# Fitting a minibinder to a Bacillales lipoprotein

A helical surface that mixes charged side chains with glycines and exposed nonpolar groups poses a double problem. A partner must cover the shallow patches closely while compensating any charges it takes out of water. Here that surface belonged to a lipoprotein from Bacillales, and the partner was an 84-residue minibinder.

Target sequence: MLNGFRVITSGVVLGAILLSGCNNSAEPDEAQQEKSPVMNENPDSNTGETQNAEVIKKGVGDVIQSIKGLESEISTEADSEKIQEMGKEISSTWDSIEKQVEGEYPNWYERIEKNLYPLIGESGNPDKDLEKIKRLSEATKEDLQLFLEEVR

Starting binder: NNFYDEDFESEEEYLRTALNDFRFIVQIKAERAEEKIRTASGAERERLERKYREAVELMELLREGPEELTEESAYRQVREFRDV

Modelled complex:
Amino acid sequence: MLNGFRVITSGVVLGAILLSGCNNSAEPDEAQQEKSPVMNENPDSNTGETQNAEVIKKGVGDVIQSIKGLESEISTEADSEKIQEMGKEISSTWDSIEKQVEGEYPNWYERIEKNLYPLIGESGNPDKDLEKIKRLSEATKEDLQLFLEEVR
Amino acid sequence: NNFYDEDFESEEEYLRTALNDFRFIVQIKAERAEEKIRTASGAERERLERKYREAVELMELLREGPEELTEESAYRQVREFRDV
């Protein structure tokens, strides 16, 4: 009853992915001549994608570690000011890769933020709900771990 | 027993919570902009100063709550600070 807004499927229909004809105009020179596997003929001309994947993998790992740090604080001292500072650290770590994730994996971007933002927000709540933080930490880590498999 | 009234109250409480979460995120961005301004110059300093003022204004809208923002419209505005 309460969670309709938080569990918003992005609702964006992915119909566009069915456009099998959106071969970016691979300027046909090459494709017209070859009926064979074209990949043999092309040198690796797209290196930016590999660098983005490595940046994203590192940043995702760092966010997971920062969330684990928050969980550890809750399990020991549960100091309110420290929890808030760790929420800020999670935010800063996510910010370092946010544009790359949004650009390369927009559906994952929205999925991850659905739990990550409430996690960060609750860490700053003066009357923070530690059980909510634990639940959101687990949900966010699960999303990030699944996403990491996708980027690999 | 009016199911609509109960749902409306639950949805309003949910929205207030979500807006409060967003408000803290925007506060983080405002603090980060303020910190970066100290060492920025030129166009970057002007951009950060503008973002800081926009963040403070958005925090006020988020504090005012559901009459000013929906969850979706708040999220879209929060995203404007992802480069801060």

Nothing was measured in a laboratory: every structure and outcome was a computational prediction. Each variant was made from the best design so far, initially the starting binder. Swapped residues are always the binder's, and the residues they touched are the target's.

## Val78Tyr/Arg82Tyr

Val78, in helix 4, grazed Tyr117, while the loop residue Arg82 lay against Glu98 and formed a salt bridge with Glu102. With both changed to tyrosine, the predicted interaction was strongly disfavoured. No reliable pose emerged. Lost charge pairing or added bulk could have been responsible.

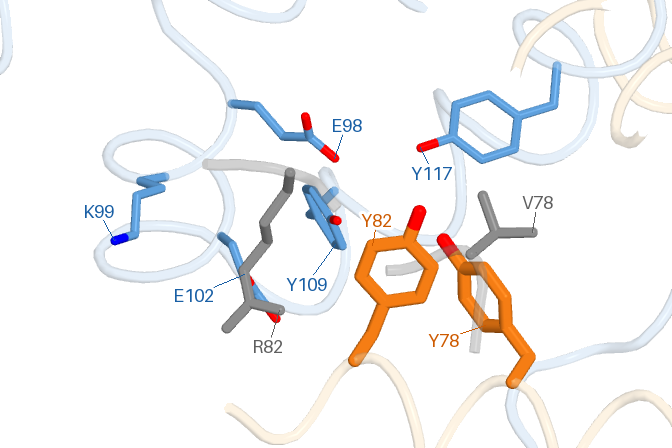
Val78Tyr/Arg82Tyr overlaid on the earlier pose, with old side chains gray, new ones orange, and target residues including Glu98, Glu102 and Tyr117 blue. These views use one predicted model apiece and draw its polar contacts as dashes; a bond that most other predictions lack is treated as absent in the text.

## Asp7Ile/Phe24Asn/Arg82Gln

Asp7, in helix 1, had no steady partner. Phe24, in helix 2, covered Gln84, Lys88, Ile120, Gly121 and Gly124, and Arg82 paired with Glu102. Once these swaps were made, the modelled interaction was undermined.

In a shifted pose, Ile7 met Phe5, Asn24 hydrogen-bonded to Asn125 and the Gly121 backbone, and Gln82 to Glu98. The new bonds apparently could not replace a broad ring and a charge.

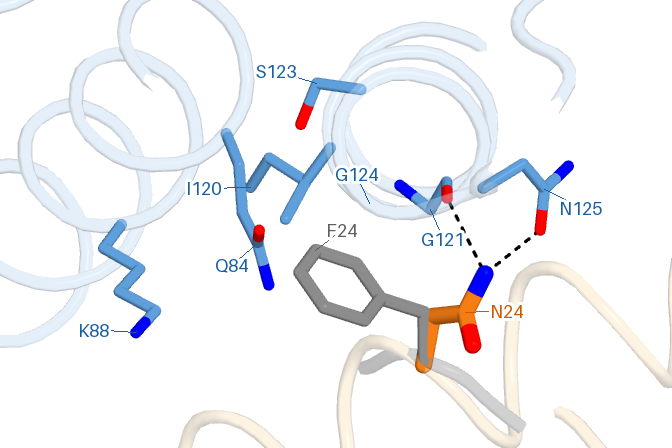
Phe24Asn beside target Ile120, Gly121, Gly124 and Asn125.

## Asn20Arg/Arg23Tyr/Lys29Tyr

Of these helix 2 residues, only Lys29 had a steady contact, a salt bridge to Asp95. The swaps raised predicted affinity and were carried forward.

The binder adopted a different pose, with Tyr29 both resting on Asp95 and hydrogen-bonding to it. Arg20 brushed Asn125, and Tyr23 had no lasting partner. Tyrosine's combination of ring and hydroxyl may have helped, but no swap was tested alone.

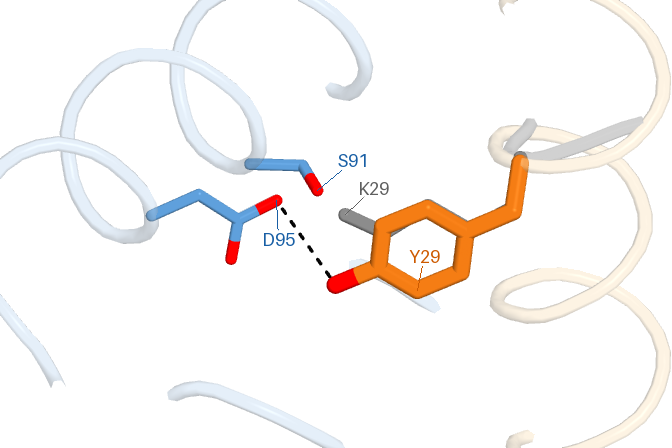
Lys29Tyr near target Ser91 and Asp95, with the old binder overlaid on the new pose.

## Val56Tyr/Met59Tyr

Neither helix 3 residue touched the target consistently. Versus the best design so far, the double tyrosine variant was predicted to bind far worse. Tyr56 grazed Gly15 and Tyr59 lay on Phe5 in a different pose, suggesting that the larger rings displaced a better arrangement.

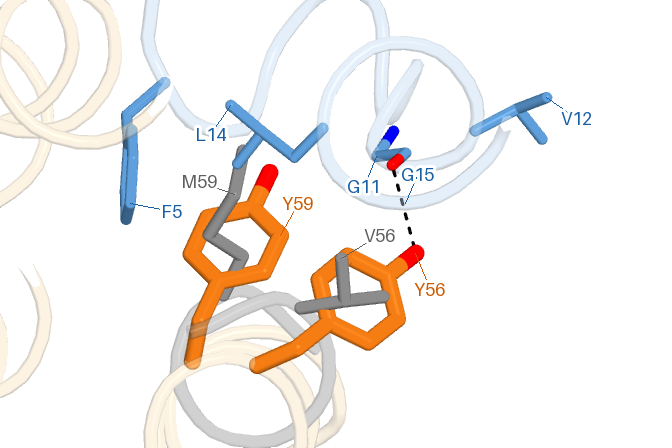
Val56Tyr/Met59Tyr near target Phe5 and Gly15, shown in the new pose.

## Tyr75Ala/Arg82Glu

Tyr75, in helix 4, hydrogen-bonded to Glu113 and leaned on Tyr117. Arg82 paired with Glu98 and Glu102 and hydrogen-bonded to Tyr109. In this variant, the computed interaction was heavily disfavoured, and the binder could not be placed with confidence. Alanine probably sacrificed packing, while glutamate would have faced like charges.

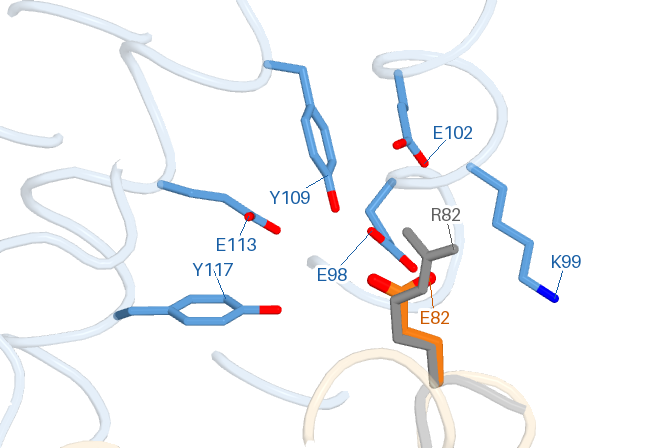
Arg82Glu on the earlier pose, near target Glu98, Glu102 and Tyr109.

## Arg16Leu/Arg20His

In helix 2, Arg16 had no steady partner and Arg20 only brushed Asn125. Once both were replaced, the predicted interaction was severely weakened. The pose shifted, but Leu16 remained unengaged and His20 still brushed Asn125. The contacts did not explain the loss.

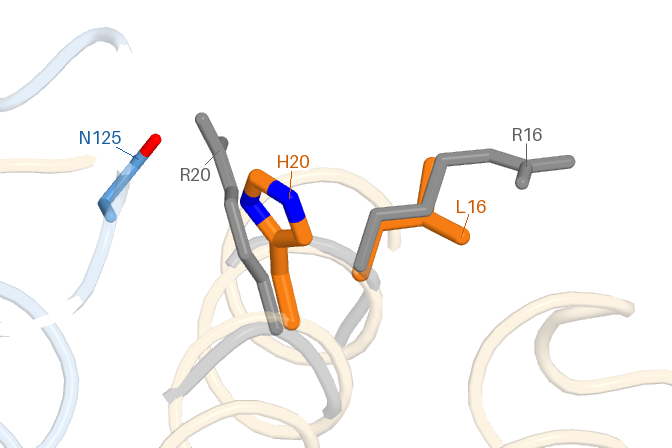
Arg16Leu/Arg20His with target Asn125, shown in the new pose.

## Asp21Ala/Leu62Met/Arg63Glu

Asp21, in helix 2, touched Pro118 and paired with Lys132, despite the like charge of nearby Glu122. Leu62 and Arg63, in helix 3, lacked stable contacts. These swaps sharply lowered predicted affinity.

Ala21 met Tyr117 and Ile120 in a different pose, while Met62 and Glu63 found no partners. The lost salt bridge may have helped position helix 2.

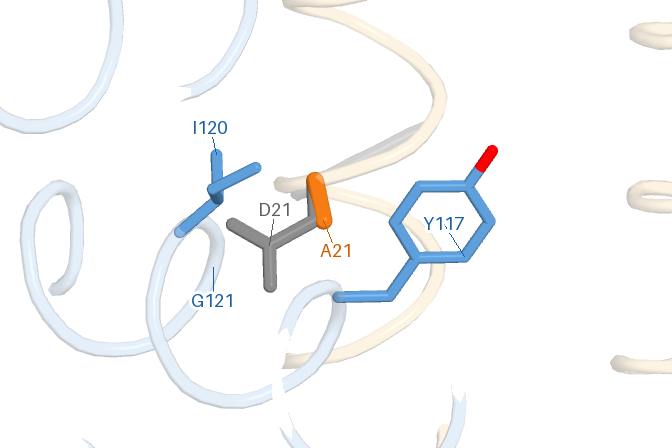
Asp21Ala near target Tyr117 and Ile120, shown in the new pose.

## Arg20Ala/Phe22Lys/Glu72Gln

Arg20 grazed Asn125, Phe22 in helix 2 rested on Tyr117, and Glu72 in helix 4 had no regular contact. Against the best design so far, this variant was expected to bind far worse. It yielded no dependable pose, possibly because a charged lysine poorly replaced ring-to-ring packing.

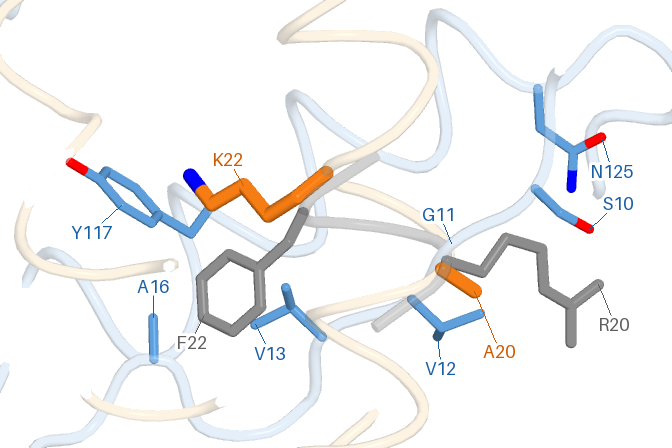
Arg20Ala/Phe22Lys on the earlier pose, with target Tyr117 and Asn125.

## Asp5Tyr/Phe24Tyr

Asp5, in helix 1, just reached Arg135, and Phe24 now covered Gly121, Gly124, Asn125 and Pro126. With tyrosine at both positions, the predicted interaction was favoured, and the swaps were kept.

The pose shifted, with Tyr5 skimming Lys114 and Tyr24 covering the same patch as before. Glycines leave backbone accessible to a flat ring, but these similar contacts did not reveal the source of the gain.

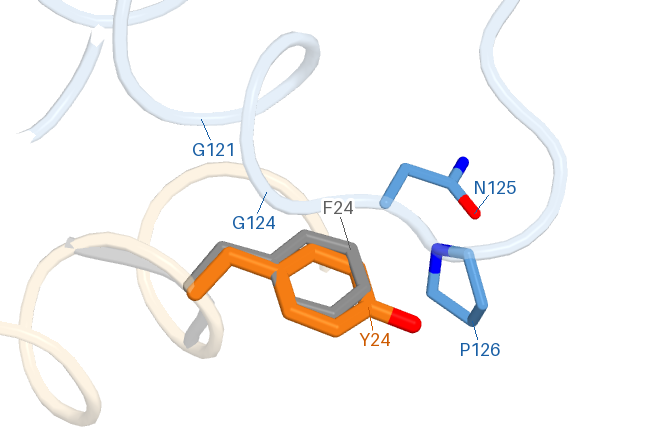
Phe24Tyr over target Gly121, Gly124, Asn125 and Pro126, shown in the new pose.

## Tyr24Val/Tyr29Gln

Tyr24 spanned that glycine patch, and Tyr29 held Asp95. Once both rings were removed, the modelled interaction was greatly undermined. In a different pose, Val24 reached only the glycines, and Gln29 lay against Leu18 and Leu19. The smaller side chains probably anchored helix 2 less well.

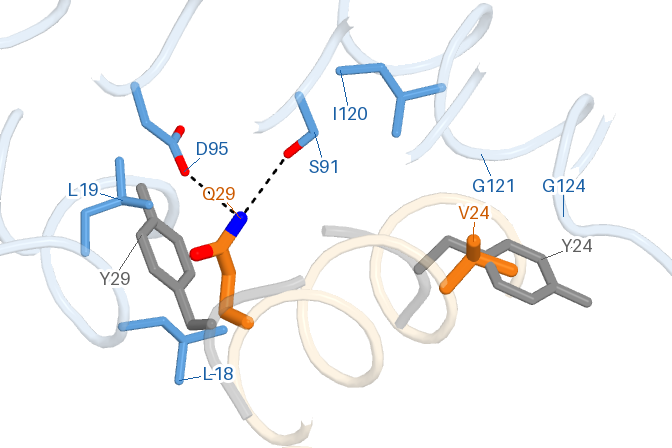
Tyr24Val/Tyr29Gln with target Leu18, Leu19, Asp95, Gly121 and Gly124, shown in the new pose.

## Phe22Met/Tyr24Thr

Phe22 sat against Tyr117, while Tyr24 stretched from Gly121 to Pro126. Replacing them lowered predicted affinity steeply.

Met22 lost steady contact, and Thr24 kept only the glycines. As the pose shifted, binder Asp21 parted from target Lys132, and binder Ile28 from target Ser91. Neither a flexible chain nor a short branched one seemed to reproduce a ring's coverage.

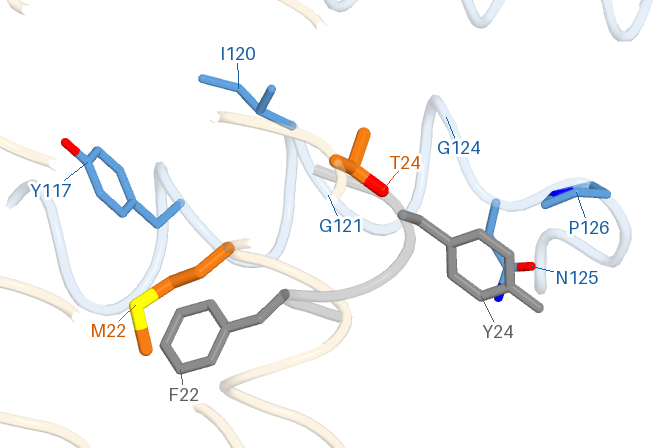
Phe22Met/Tyr24Thr near target Tyr117, Gly121, Gly124 and Pro126.

## Arg20Gln/Glu31Asp/Arg76Met

Arg20 lay near the like-charged Lys132, Glu31 in helix 2 paired with Lys88, and Arg76 in helix 4 was unengaged. This variant was predicted to bind about as well as the best design so far, and was not adopted.

The pose shifted, Gln20 brushed Asn125, and binder Tyr4 hydrogen-bonded to target Lys132. Asp31 retained the salt bridge, suggesting that either acid could serve there.

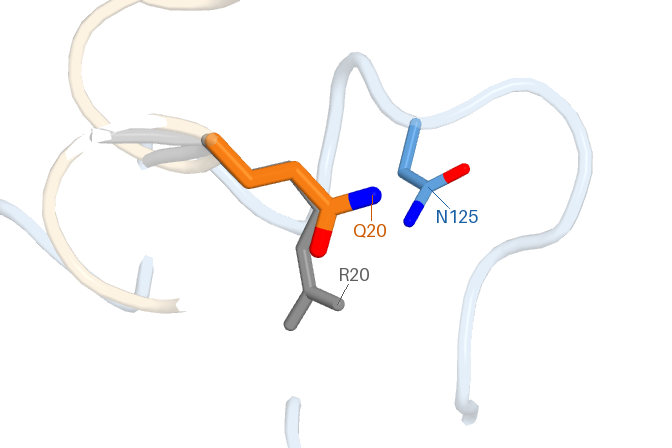
Arg20Gln beside target Asn125, shown in the new pose.

## Phe3Trp/Tyr75Arg

Phe3, in helix 1, rested on Lys114, while Tyr75 hydrogen-bonded to Glu113 and touched Tyr117. Under these swaps, the computed interaction was favoured, and both were retained.

Trp3 only grazed Asn115. Arg75 formed a salt bridge with Glu113 while still lying against Tyr117. In the shifted pose, binder Arg79 left target Glu102 for Glu110, Glu113 and Tyr109. Better charge matching was a plausible cause, though Trp3 may have contributed.

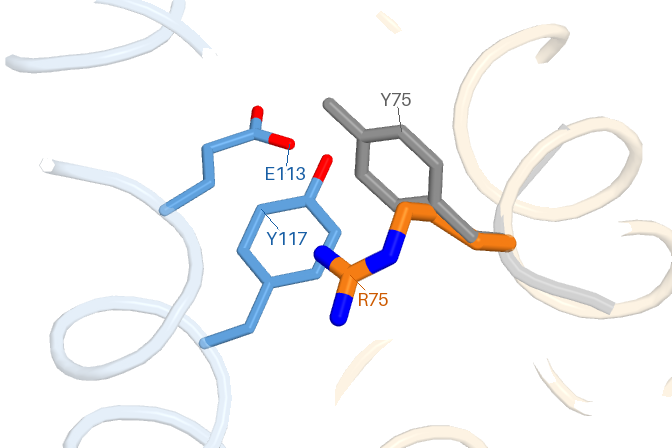
Tyr75Arg beside target Glu113 and Tyr117, shown in the new pose.

## Arg50Ala/Met59Phe/Arg79Thr

In helix 3, Arg50 had no steady partner and Met59 skimmed Ile8. Arg79, in helix 4, bridged Glu110 and Glu113 and hydrogen-bonded to Tyr109. The swaps greatly reduced predicted affinity, leaving no trustworthy pose. Short, neutral threonine probably could not sustain that network, although a ring at position 59 had also accompanied an earlier loss.

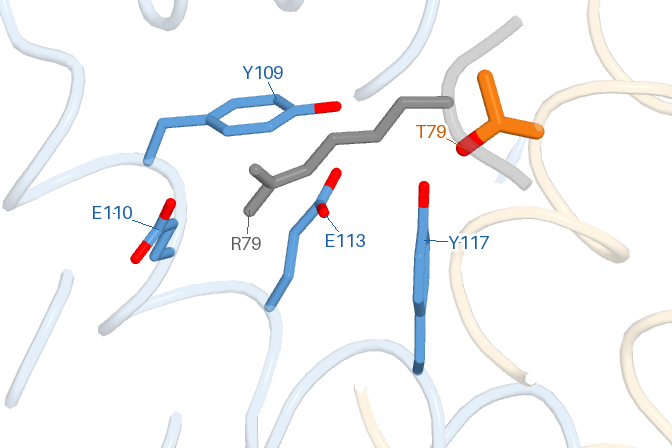
Arg79Thr with target Tyr109, Glu110 and Glu113.

## Tyr23Val/Tyr24Gln/Lys51Tyr

Tyr23 lightly touched Phe5 and Ile8. Tyr24 covered the glycine patch and now hydrogen-bonded to the Gly4 backbone, while Lys51 in helix 3 was unengaged. Compared with the best design so far, this variant was predicted to bind much worse.

Val23 and Tyr51 had no stable partners, Gln24 kept only Gly121 and Gly124, and binder Tyr29 lost target Asp95 as the pose shifted. Reduced coverage at position 24 was again a likely contributor.

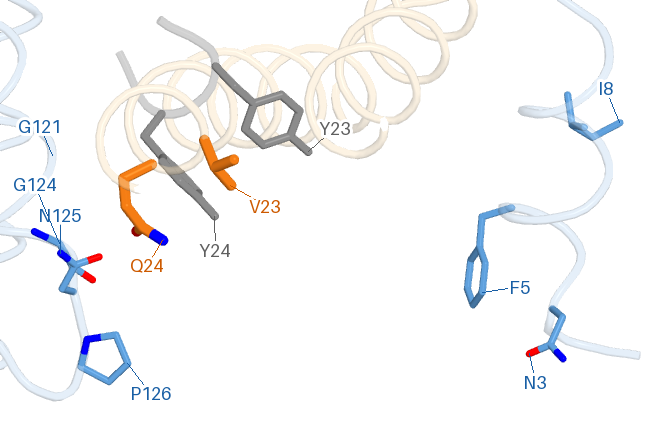
Tyr23Val/Tyr24Gln near target Phe5, Ile8, Gly121 and Gly124.

## Tyr24Phe/Tyr29Lys

Tyr24 hydrogen-bonded to the Gly4 backbone, and Tyr29 to Asp95. Once the starting residues were restored, the modelled interaction was severely undermined.

Phe24 slid back toward Gln84, Lys88 and Ile120, and Lys29 paired with Asp95. The binder lost its salt bridges to target Lys132 and Glu98. One or both tyrosines therefore seemed to support a pose that served distant contacts too.

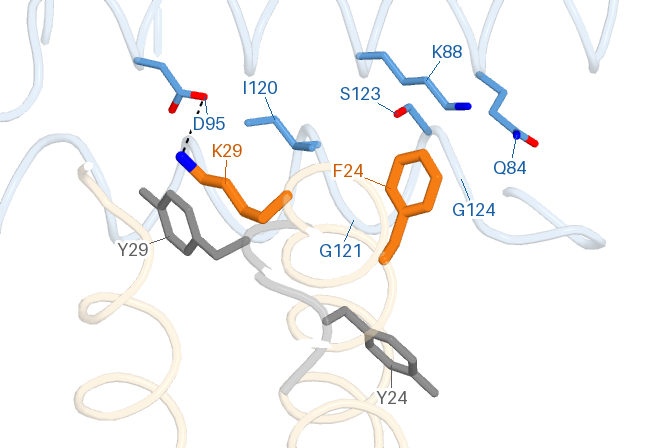
Tyr24Phe/Tyr29Lys with target Gln84, Lys88, Asp95 and Ile120.

## Lys51Phe/Tyr52Phe/Glu57Gln

Among these helix 3 residues, only Tyr52 had a steady partner, Leu14. The swaps lowered predicted affinity by a wide margin.

Phe52 moved to Ile8, while Phe51 and Gln57 stayed unengaged. Binder Tyr29 lost target Asp95, and binder Arg75 lost target Tyr117. The shift may have caused the decline, but the local contacts did not explain what triggered it.

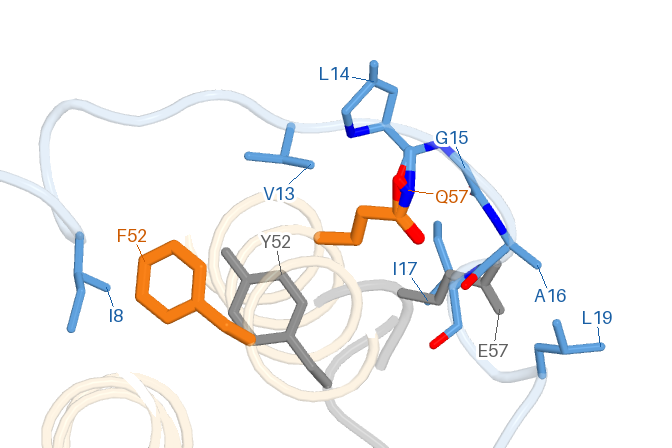
Tyr52Phe/Glu57Gln with target Ile8, Leu14 and Leu19.

## The resulting design and what the site favoured

The best design overall carried Phe3Trp/Asp5Tyr/Asn20Arg/Arg23Tyr/Phe24Tyr/Lys29Tyr/Tyr75Arg. It had a confidently modelled interface and was predicted to bind far better than the start.

Final binder: NNWYYEDFESEEEYLRTALRDFYYIVQIYAERAEEKIRTASGAERERLERKYREAVELMELLREGPEELTEESARRQVREFRDV

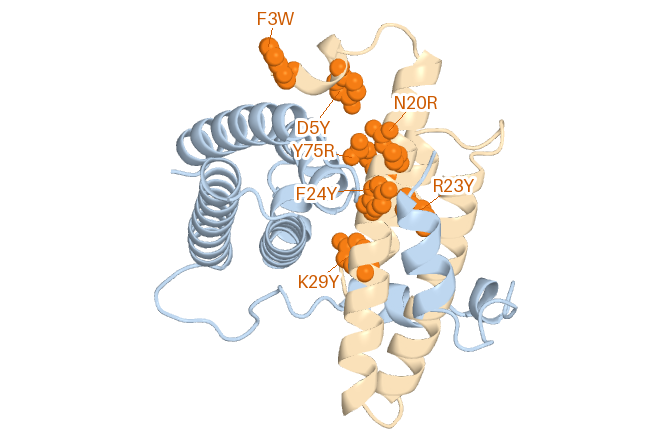
The final complex, with the target pale blue, the binder pale orange, and side chains that differ from the start as orange spheres.

The predictions favoured an interface carried by binder helices 2 and 4, although combined swaps left each position's role an inference. On helix 2, they favoured Tyr24 across the target's Gly121 to Pro126 patch, Tyr29 against Asp95, and nonpolar Phe22 and Ile25 against Tyr117. Acids at binder positions 21 and 31 matched target Lys132 and Lys88. Arginines at binder positions 75, 79 and 82 suited the target's acidic stretch of Glu98, Glu102, Glu110 and Glu113.

The predictions argued against removing the rings at binder positions 22, 24 and 29, neutralising or reversing the charges at 21, 79 and 82, and adding bulky aromatics to helix 3. They also warned against treating residues with little target contact as free to change, since such swaps repeatedly moved the modelled pose.